Engineer: A loop proline, followed by two alanines, lies in the site this antibody Fv is modelled against. The target is a DUF7344 domain-containing protein from Natrialbaceae.

Target sequence: MKYGVSMKPQTENPNDGETPSVASTDLFVAFSAERRQHALAYLAQKPAAIPLGDLAEYLTLVEGDPSYDRYERVLTDLYHNHVPKLVDAGIVTYERETELVALSVTRRVLSPYLQLAELETVSSASND

Starting design: VH: QITLKESGPTLVKPTQTLTLTCTFSGFSPSIDPPRDSWIRQPPGKALEWLASIHGSDYKLYNPSLKSRLTVTKDTSKNQVVLTMTNMDPVDTATYYCARAETLDNYYWGQGTLVTVSS VL: DIQMTQSPSSLSTSVGDRVTITCRASQDIYENLAWYQQKPGKAPKLLIYDATSLQSGVASRFSGSGSGTDFTFTISSLQPEDVATYFCQQYRSSPWTFGQGTKLEIK

The predicted pose of the binder on its target:
Amino acid sequence: MKYGVSMKPQTENPNDGETPSVASTDLFVAFSAERRQHALAYLAQKPAAIPLGDLAEYLTLVEGDPSYDRYERVLTDLYHNHVPKLVDAGIVTYERETELVALSVTRRVLSPYLQLAELETVSSASND
Amino acid sequence: QITLKESGPTLVKPTQTLTLTCTFSGFSPSIDPPRDSWIRQPPGKALEWLASIHGSDYKLYNPSLKSRLTVTKDTSKNQVVLTMTNMDPVDTATYYCARAETLDNYYWGQGTLVTVSS
Amino acid sequence: DIQMTQSPSSLSTSVGDRVTITCRASQDIYENLAWYQQKPGKAPKLLIYDATSLQSGVASRFSGSGSGTDFTFTISSLQPEDVATYFCQQYRSSPWTFGQGTKLEIK
């Protein structure tokens, strides 16, 4: 089955093709796993969609003890567990053909939750 | 702060293969896996993304040009290399390399004009 | 592929004028849109990301709006140093695609 459509119907679509509204309960569930918290923090820093492998590599580094075996386990867990949950919540999209993952919400929607998790780490001059 | 420099031939004959090298120098404050990209701009026309190579060694190519492109990297030399086969005069453009680490750490080279002519 | 249609292709106006440039995506790109400035002989410079967020160090006269498929870039009061080509880029889906650009000149 292909992904790319929220399972929540967009009845009346009051905002003309804007990103579907995401309930705060879905955001709390999305942030309920430490790996998902770091995944969303990383995606919020990226200017474009990234390969799932890049996300796995980052998470492997952040979680410590990097190795190819750890990378492969993180990648597998992302693919089978975390990405499907985030897609179902309407927070990311995943394109199977290109293996790209991207936020489907703005960084502004995530920012309060990232701040609570103390994971808003983009710095320099303009990280808002 | 990092700087990027494109190098390679500025004149190429039709059917020849173009090889461009992007050399990275300087210090970046970010340790994130970077995305390195090649983008070209024909004179007076839109930018066109060609290829990217990521820290995970994942490679992504513009589908319209995929059969002609190869991107590789040499981390020991801090270089990313683009190879583009079967050059044609329509491929005349300024070729840029760029590195994206985060929104705040997004760097472009100065570009190199490649002219494809008999 | 997501096509980015930008208008106008060129614009000539006076210092102090308000400048408006539009960009339309062929499909929903959410807010995954950037605006760049490119001065002659230079690499592109990022001005705005996520459709509305001003990059650090960029003058407040620059702004962006829109989401989904329709986006607008505005210079509230044109300055002489704003002579450049401006273009949008979507970063929702590969291949990453750019608008054809708007060449801005001062009369």

Analyst: Every structure and binding verdict here is a prediction from a modelled interface, not a measurement. Numbering runs sequentially along each chain, and binder residues are marked heavy or light. That proline is target P47, which both heavy L103 and light Y91 rest against. Each trial makes one mutation in the parent, the best design so far.

Engineer: How does heavy R35M bind compared with the starting design?

Analyst: It is predicted to bind more weakly, so the parent stays. The arginine, in CDR-H1, only grazes target P47, A48 and A49, while the methionine variant cannot be placed reliably on the target. Such faint contacts do not explain the loss.

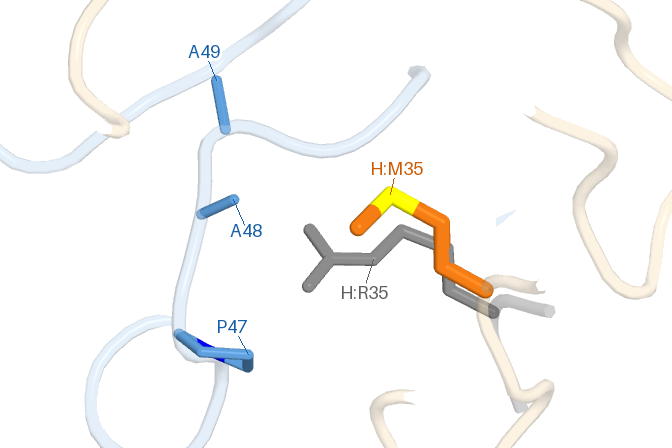
Heavy R35M is shown with the old side chain in gray, the new one in orange, and target P47, A48 and A49 in blue. The close-ups each come from a single predicted structure, whose polar contacts are dashed; the text goes by what most predictions agree on, which may be fewer bonds.

Engineer: Heavy A100K: good idea or bad idea for binding?

Analyst: Bad idea; predicted binding drops sharply, and alanine stays. This CDR-H3 residue just brushes target K46 and P47, and with lysine no dependable arrangement of the complex emerges. A long, positive side chain may lack room here, or be repelled by target K46.

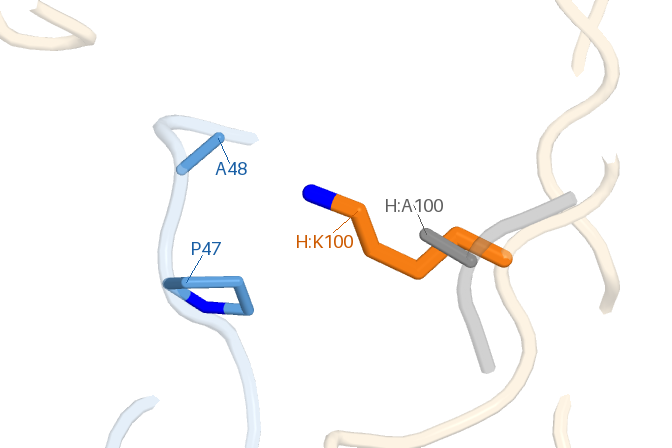
Heavy A100K is shown with target P47 and A48.

Engineer: Does light Y30L bind less well than the parent?

Analyst: No, it is predicted to bind better, and it becomes the parent. In CDR-L1, tyrosine lies against target S104, whereas leucine reaches both S104 and V105. The binder shifts, bringing light W96 onto target A48 and breaking hydrogen bonds from light T52 to target R108 and from light R92 to target T93. The smaller hydrophobic side chain may fit this loop more snugly.

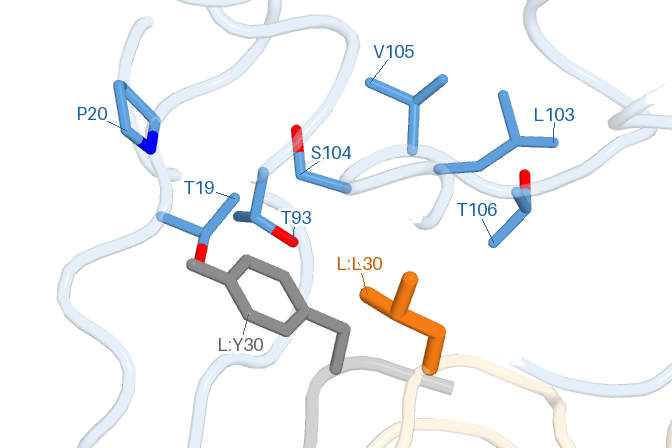
Light Y30L is shown with target L103, S104, V105 and T106.

Engineer: Is heavy P33R likely to make the binder stickier?

Analyst: No, predicted binding is about unchanged, so proline stays in CDR-H1. It sits against target Y42, E57 and Y58. Arginine instead contacts target D54, forms a salt bridge with E57 and makes a backbone hydrogen bond to K46, while heavy D32 leaves target Y42. The new polar contacts may merely offset the lost packing.

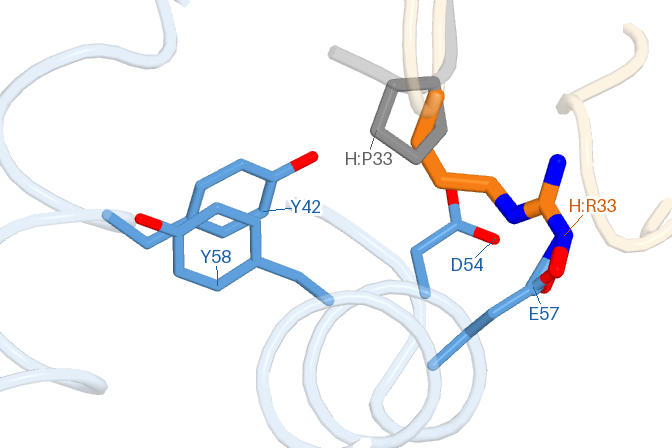
Heavy P33R is shown with target Y42, D54, E57 and Y58.

Engineer: Is heavy D32N an improvement or a regression?

Analyst: Neither; it is computed to perform on par and is not kept. Both side chains meet target Y42 from CDR-H1. Removing the charge trades a salt bridge with target K46 for a hydrogen bond to Q45. Heavy P33 also gains a backbone hydrogen bond to target K46, and heavy T102 meets target Q45, so the salt bridge appears replaceable.

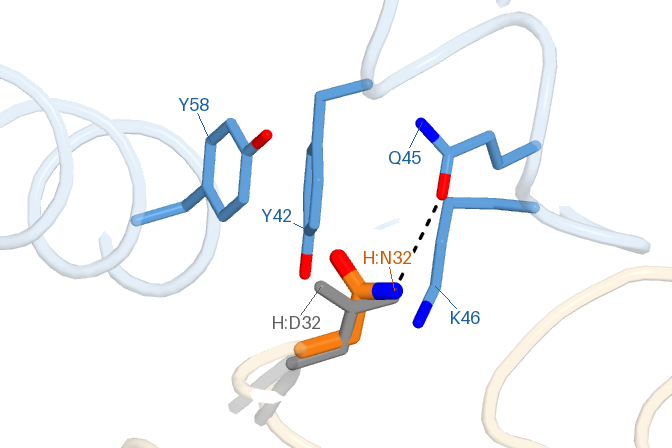
Heavy D32N is shown with target Y42, Q45, K46 and Y58.

Engineer: Does light L30P make this a weaker binder?

Analyst: Yes, far weaker in the prediction, so leucine stays. Its packing against target S104 and V105 disappears, and proline finds no lasting contact. The binder moves, and light R92 loses its hydrogen bond to the backbone of target L103. Proline's short, rigid ring may both fall short of the target and distort CDR-L1.

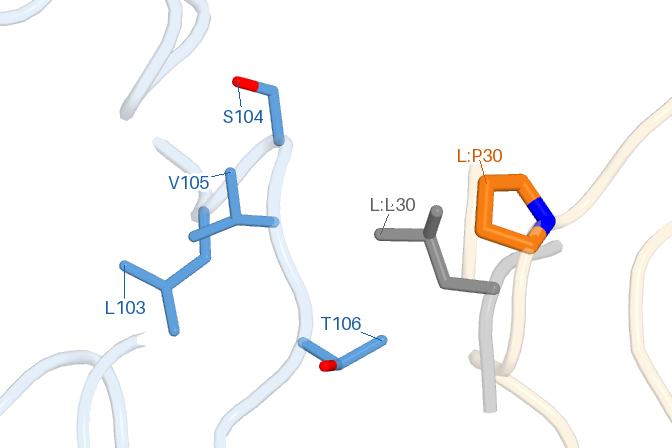
Light L30P is shown with target L103, S104, V105 and T106.

Engineer: How does light Y91L bind compared with the parent?

Analyst: It is predicted to bind more tightly and is carried forward. Both residues press against target P47 and A48 from CDR-L3, but with leucine, heavy I31 also meets target Y58 and heavy L60 meets target T98. Less bulk against this nonpolar patch may let the heavy chain settle closer.

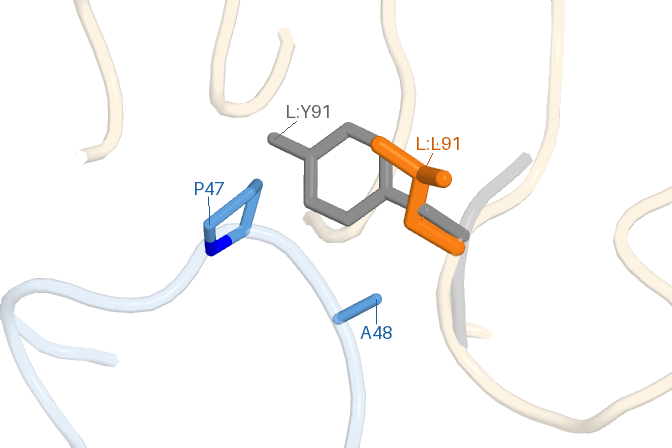
Light Y91L is shown with target P47 and A48.

Engineer: Heavy I31P: good idea or bad idea?

Analyst: Neither, really. Predicted binding holds steady, and the parent stands. Isoleucine in CDR-H1 leans on target Y58, while proline only skims Y58 and L61. That packing seems to contribute little by itself.

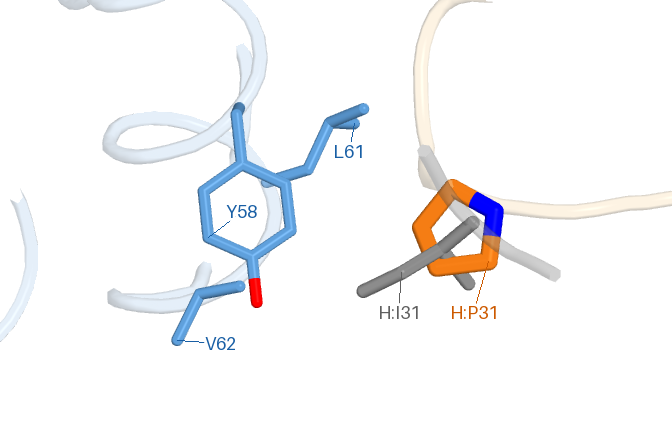
Heavy I31P is shown with target Y58, L61 and V62.

Engineer: Does heavy H54F bind less well than the parent?

Analyst: No, modelled binding is better, making this the new parent. Histidine in CDR-H2 contacts target P51 and D54, hydrogen bonding to the latter. Phenylalanine gives up that bond and covers target I50 and P51, while heavy P33 gains a backbone hydrogen bond to target K46. A nonpolar ring plausibly suits the isoleucine and proline well enough to outweigh the lost bond.

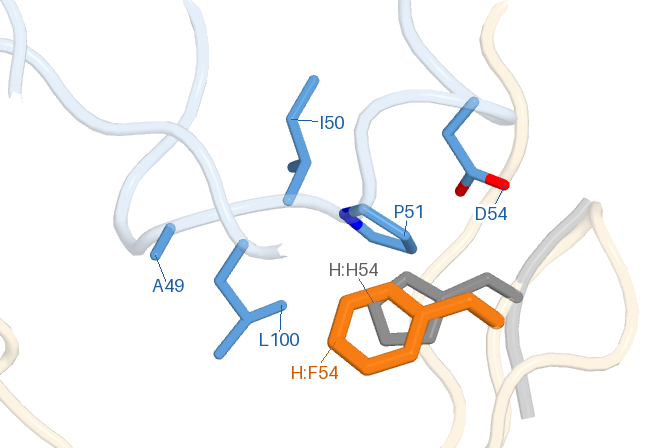
Heavy H54F is shown with target I50, P51 and D54.

Engineer: Is light W96F likely to make the binder stickier?

Analyst: No, it is expected to be less sticky, so tryptophan stays in CDR-L3. Either ring rests on target A48, but with phenylalanine the backbone hydrogen bond from heavy P33 to target K46 is lost. The larger ring may help position the two chains against that loop.

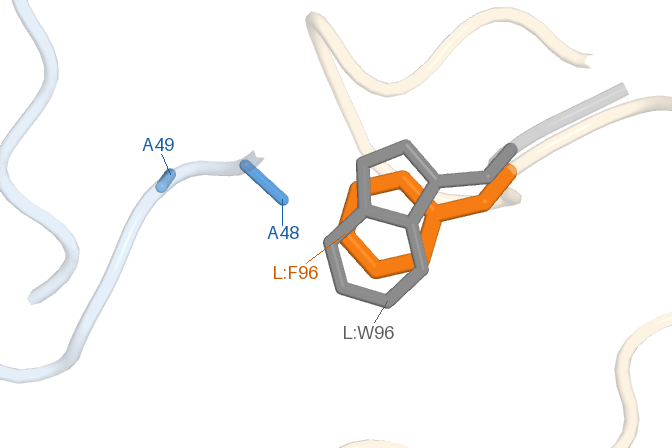
Light W96F is shown with target A48 and A49.

Engineer: Is light Y49T an improvement or a regression?

Analyst: Neither; predicted binding is on par, and tyrosine remains. This framework position makes no consistent target contact with either residue, which probably explains why losing the ring matters little.

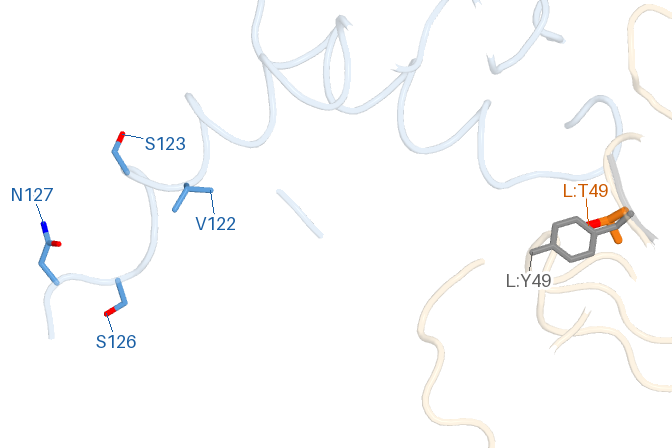
Light Y49T is shown with target V122, S123, S126 and N127.

Engineer: Does heavy I31W make this a weaker binder?

Analyst: No, computed binding is essentially unchanged, and isoleucine stays. In the current parent it only brushes target Y58, L61 and V62, whereas tryptophan packs against L61. With both proline and tryptophan tolerated, this CDR-H1 position looks peripheral.

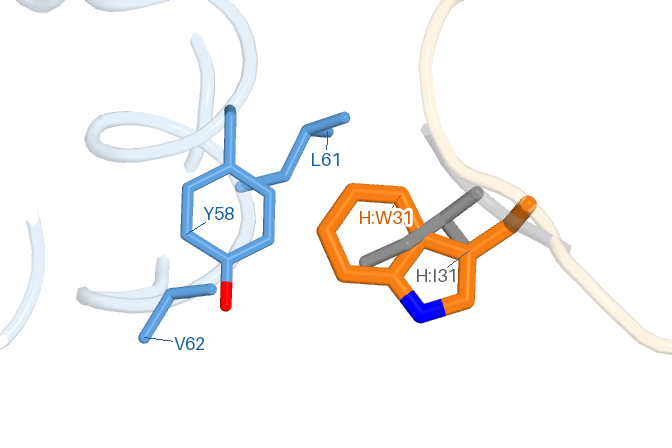
Heavy I31W is shown with target Y58, L61 and V62.

Engineer: How does light L54V bind compared with the parent?

Analyst: It is predicted to bind much as the parent does and is not adopted. Neither side chain holds a target contact from this spot in CDR-L2, so shortening it presumably leaves the interface alone.

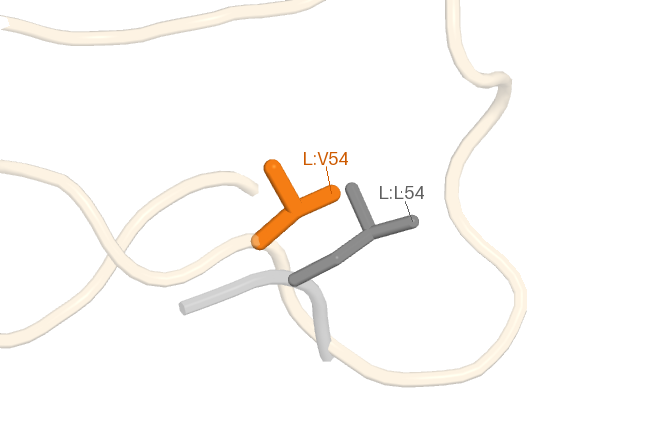
Light L54V is shown with no target residue close enough to draw.

Engineer: Light L91V: good idea or bad idea?

Analyst: Bad idea; predicted binding drops, so leucine stays. Both residues contact target P47 and A48, so the contacts alone do not explain it. Since leucine also outranks tyrosine, this CDR-L3 position may need an intermediate size, with valine too short to fill the space.

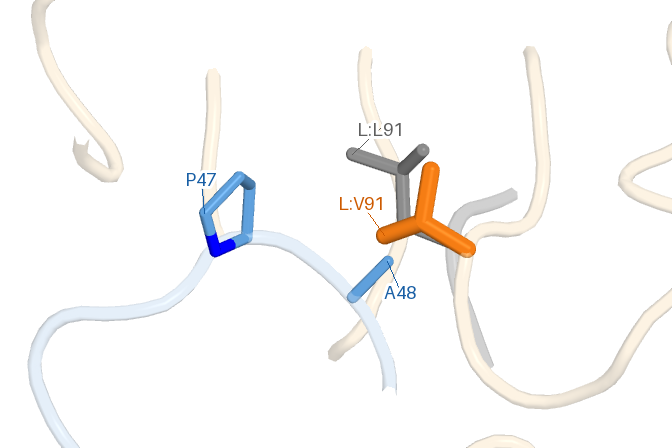
Light L91V is shown with target P47 and A48.

Engineer: Does heavy Y58W bind less well than the parent?

Analyst: No, about as well in the model, and tyrosine is retained. Both CDR-H2 aromatics lie against target P51, T98 and E99 and hydrogen bond to the T98 backbone. Each offers a flat ring and a hydrogen bond donor, so they appear interchangeable.

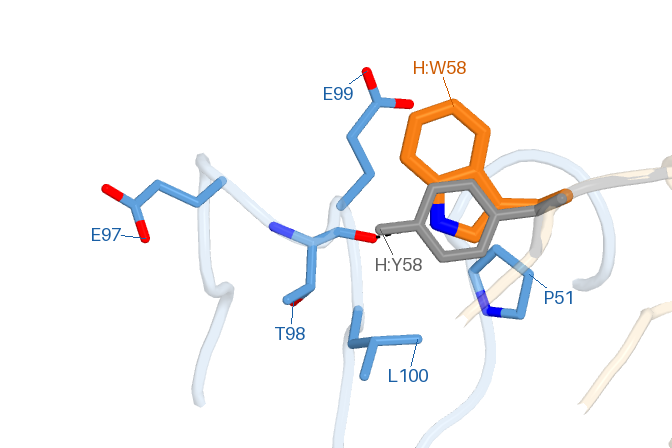
Heavy Y58W is shown with target P51, T98 and E99.

Engineer: Is heavy E101D likely to make the binder stickier?

Analyst: No, expected binding is about the same, and glutamate stays. Both CDR-H3 residues make a backbone hydrogen bond to target K46. Shortening the side chain preserves that bond and the negative charge, which may be why little changes.

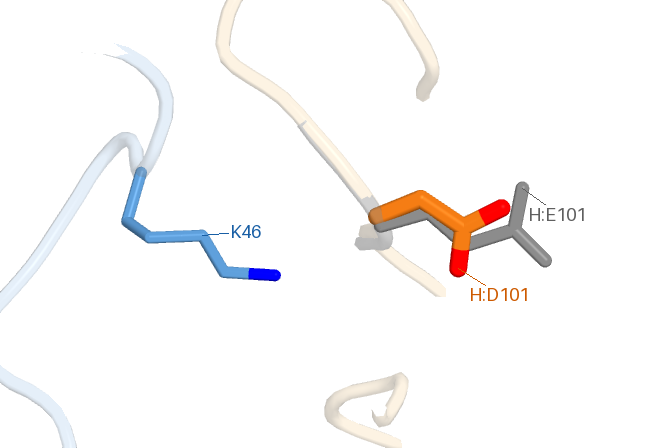
Heavy E101D is shown with target K46.

Engineer: Is light R92V an improvement or a regression?

Analyst: A large predicted regression, so arginine stays. From CDR-L3 it hydrogen bonds to the backbone of target L103. Valine, short and nonpolar, cannot supply that bond and merely grazes target A49, and the binder changes position. The arginine probably anchors this side of the interface.

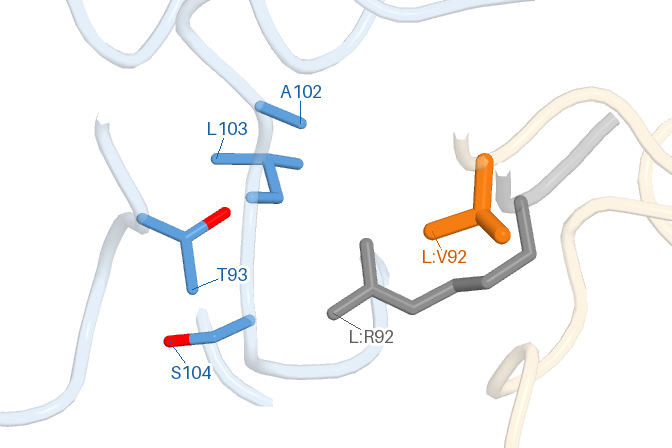
Light R92V is shown with target T93, A102, L103 and S104.

Engineer: Which design ranks highest overall?

Analyst: The one carrying light Y30L, light Y91L and heavy H54F. It is predicted to bind far better than the start, and its interface is modelled with confidence.

Final design: VH: QITLKESGPTLVKPTQTLTLTCTFSGFSPSIDPPRDSWIRQPPGKALEWLASIFGSDYKLYNPSLKSRLTVTKDTSKNQVVLTMTNMDPVDTATYYCARAETLDNYYWGQGTLVTVSS VL: DIQMTQSPSSLSTSVGDRVTITCRASQDILENLAWYQQKPGKAPKLLIYDATSLQSGVASRFSGSGSGTDFTFTISSLQPEDVATYFCQQLRSSPWTFGQGTKLEIK

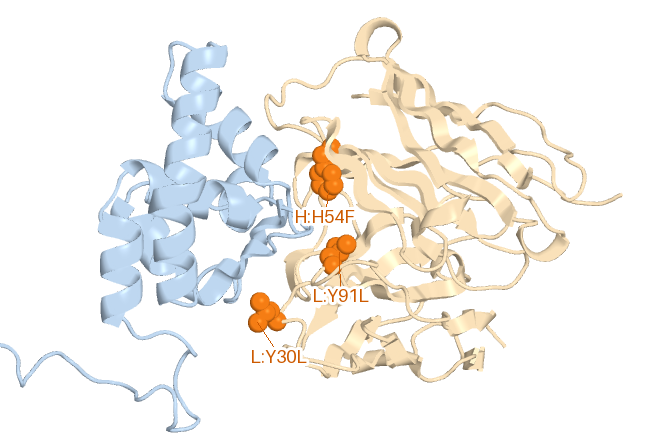
The whole final complex is shown with the target in pale blue, the binder in pale orange, and side chains that differ from the start as orange spheres.

Engineer: What does this target want from a binder?

Analyst: The predictions favor well-sized hydrophobic side chains along the target loop from P47 to P51: leucine at light 91 against target P47 and A48, tryptophan at light 96 against target A48, and phenylalanine at heavy 54 against target I50 and P51. They also favor leucine at light 30 for target S104 and V105, and arginine at light 92 to reach the backbone of target L103. Both variants that lose that bond fare far worse, though both also move the binder.

Around these, heavy 58 accepts tyrosine or tryptophan. In the final model, heavy L103 lies across target Q45 to P47, heavy S56 hydrogen bonds to target D54, and light D50 and E31 form salt bridges with target R107 and R108, respectively, although no trial mutates those four binder residues.

The predictions argue against lysine at heavy 100, methionine at heavy 35, proline at light 30, valine at light 91 or 92, and phenylalanine at light 96. The mutations tried at heavy 31 to 33 rearrange contacts without predicted gain, so a close fit on the target's loops appears to matter more than simply adding contacts.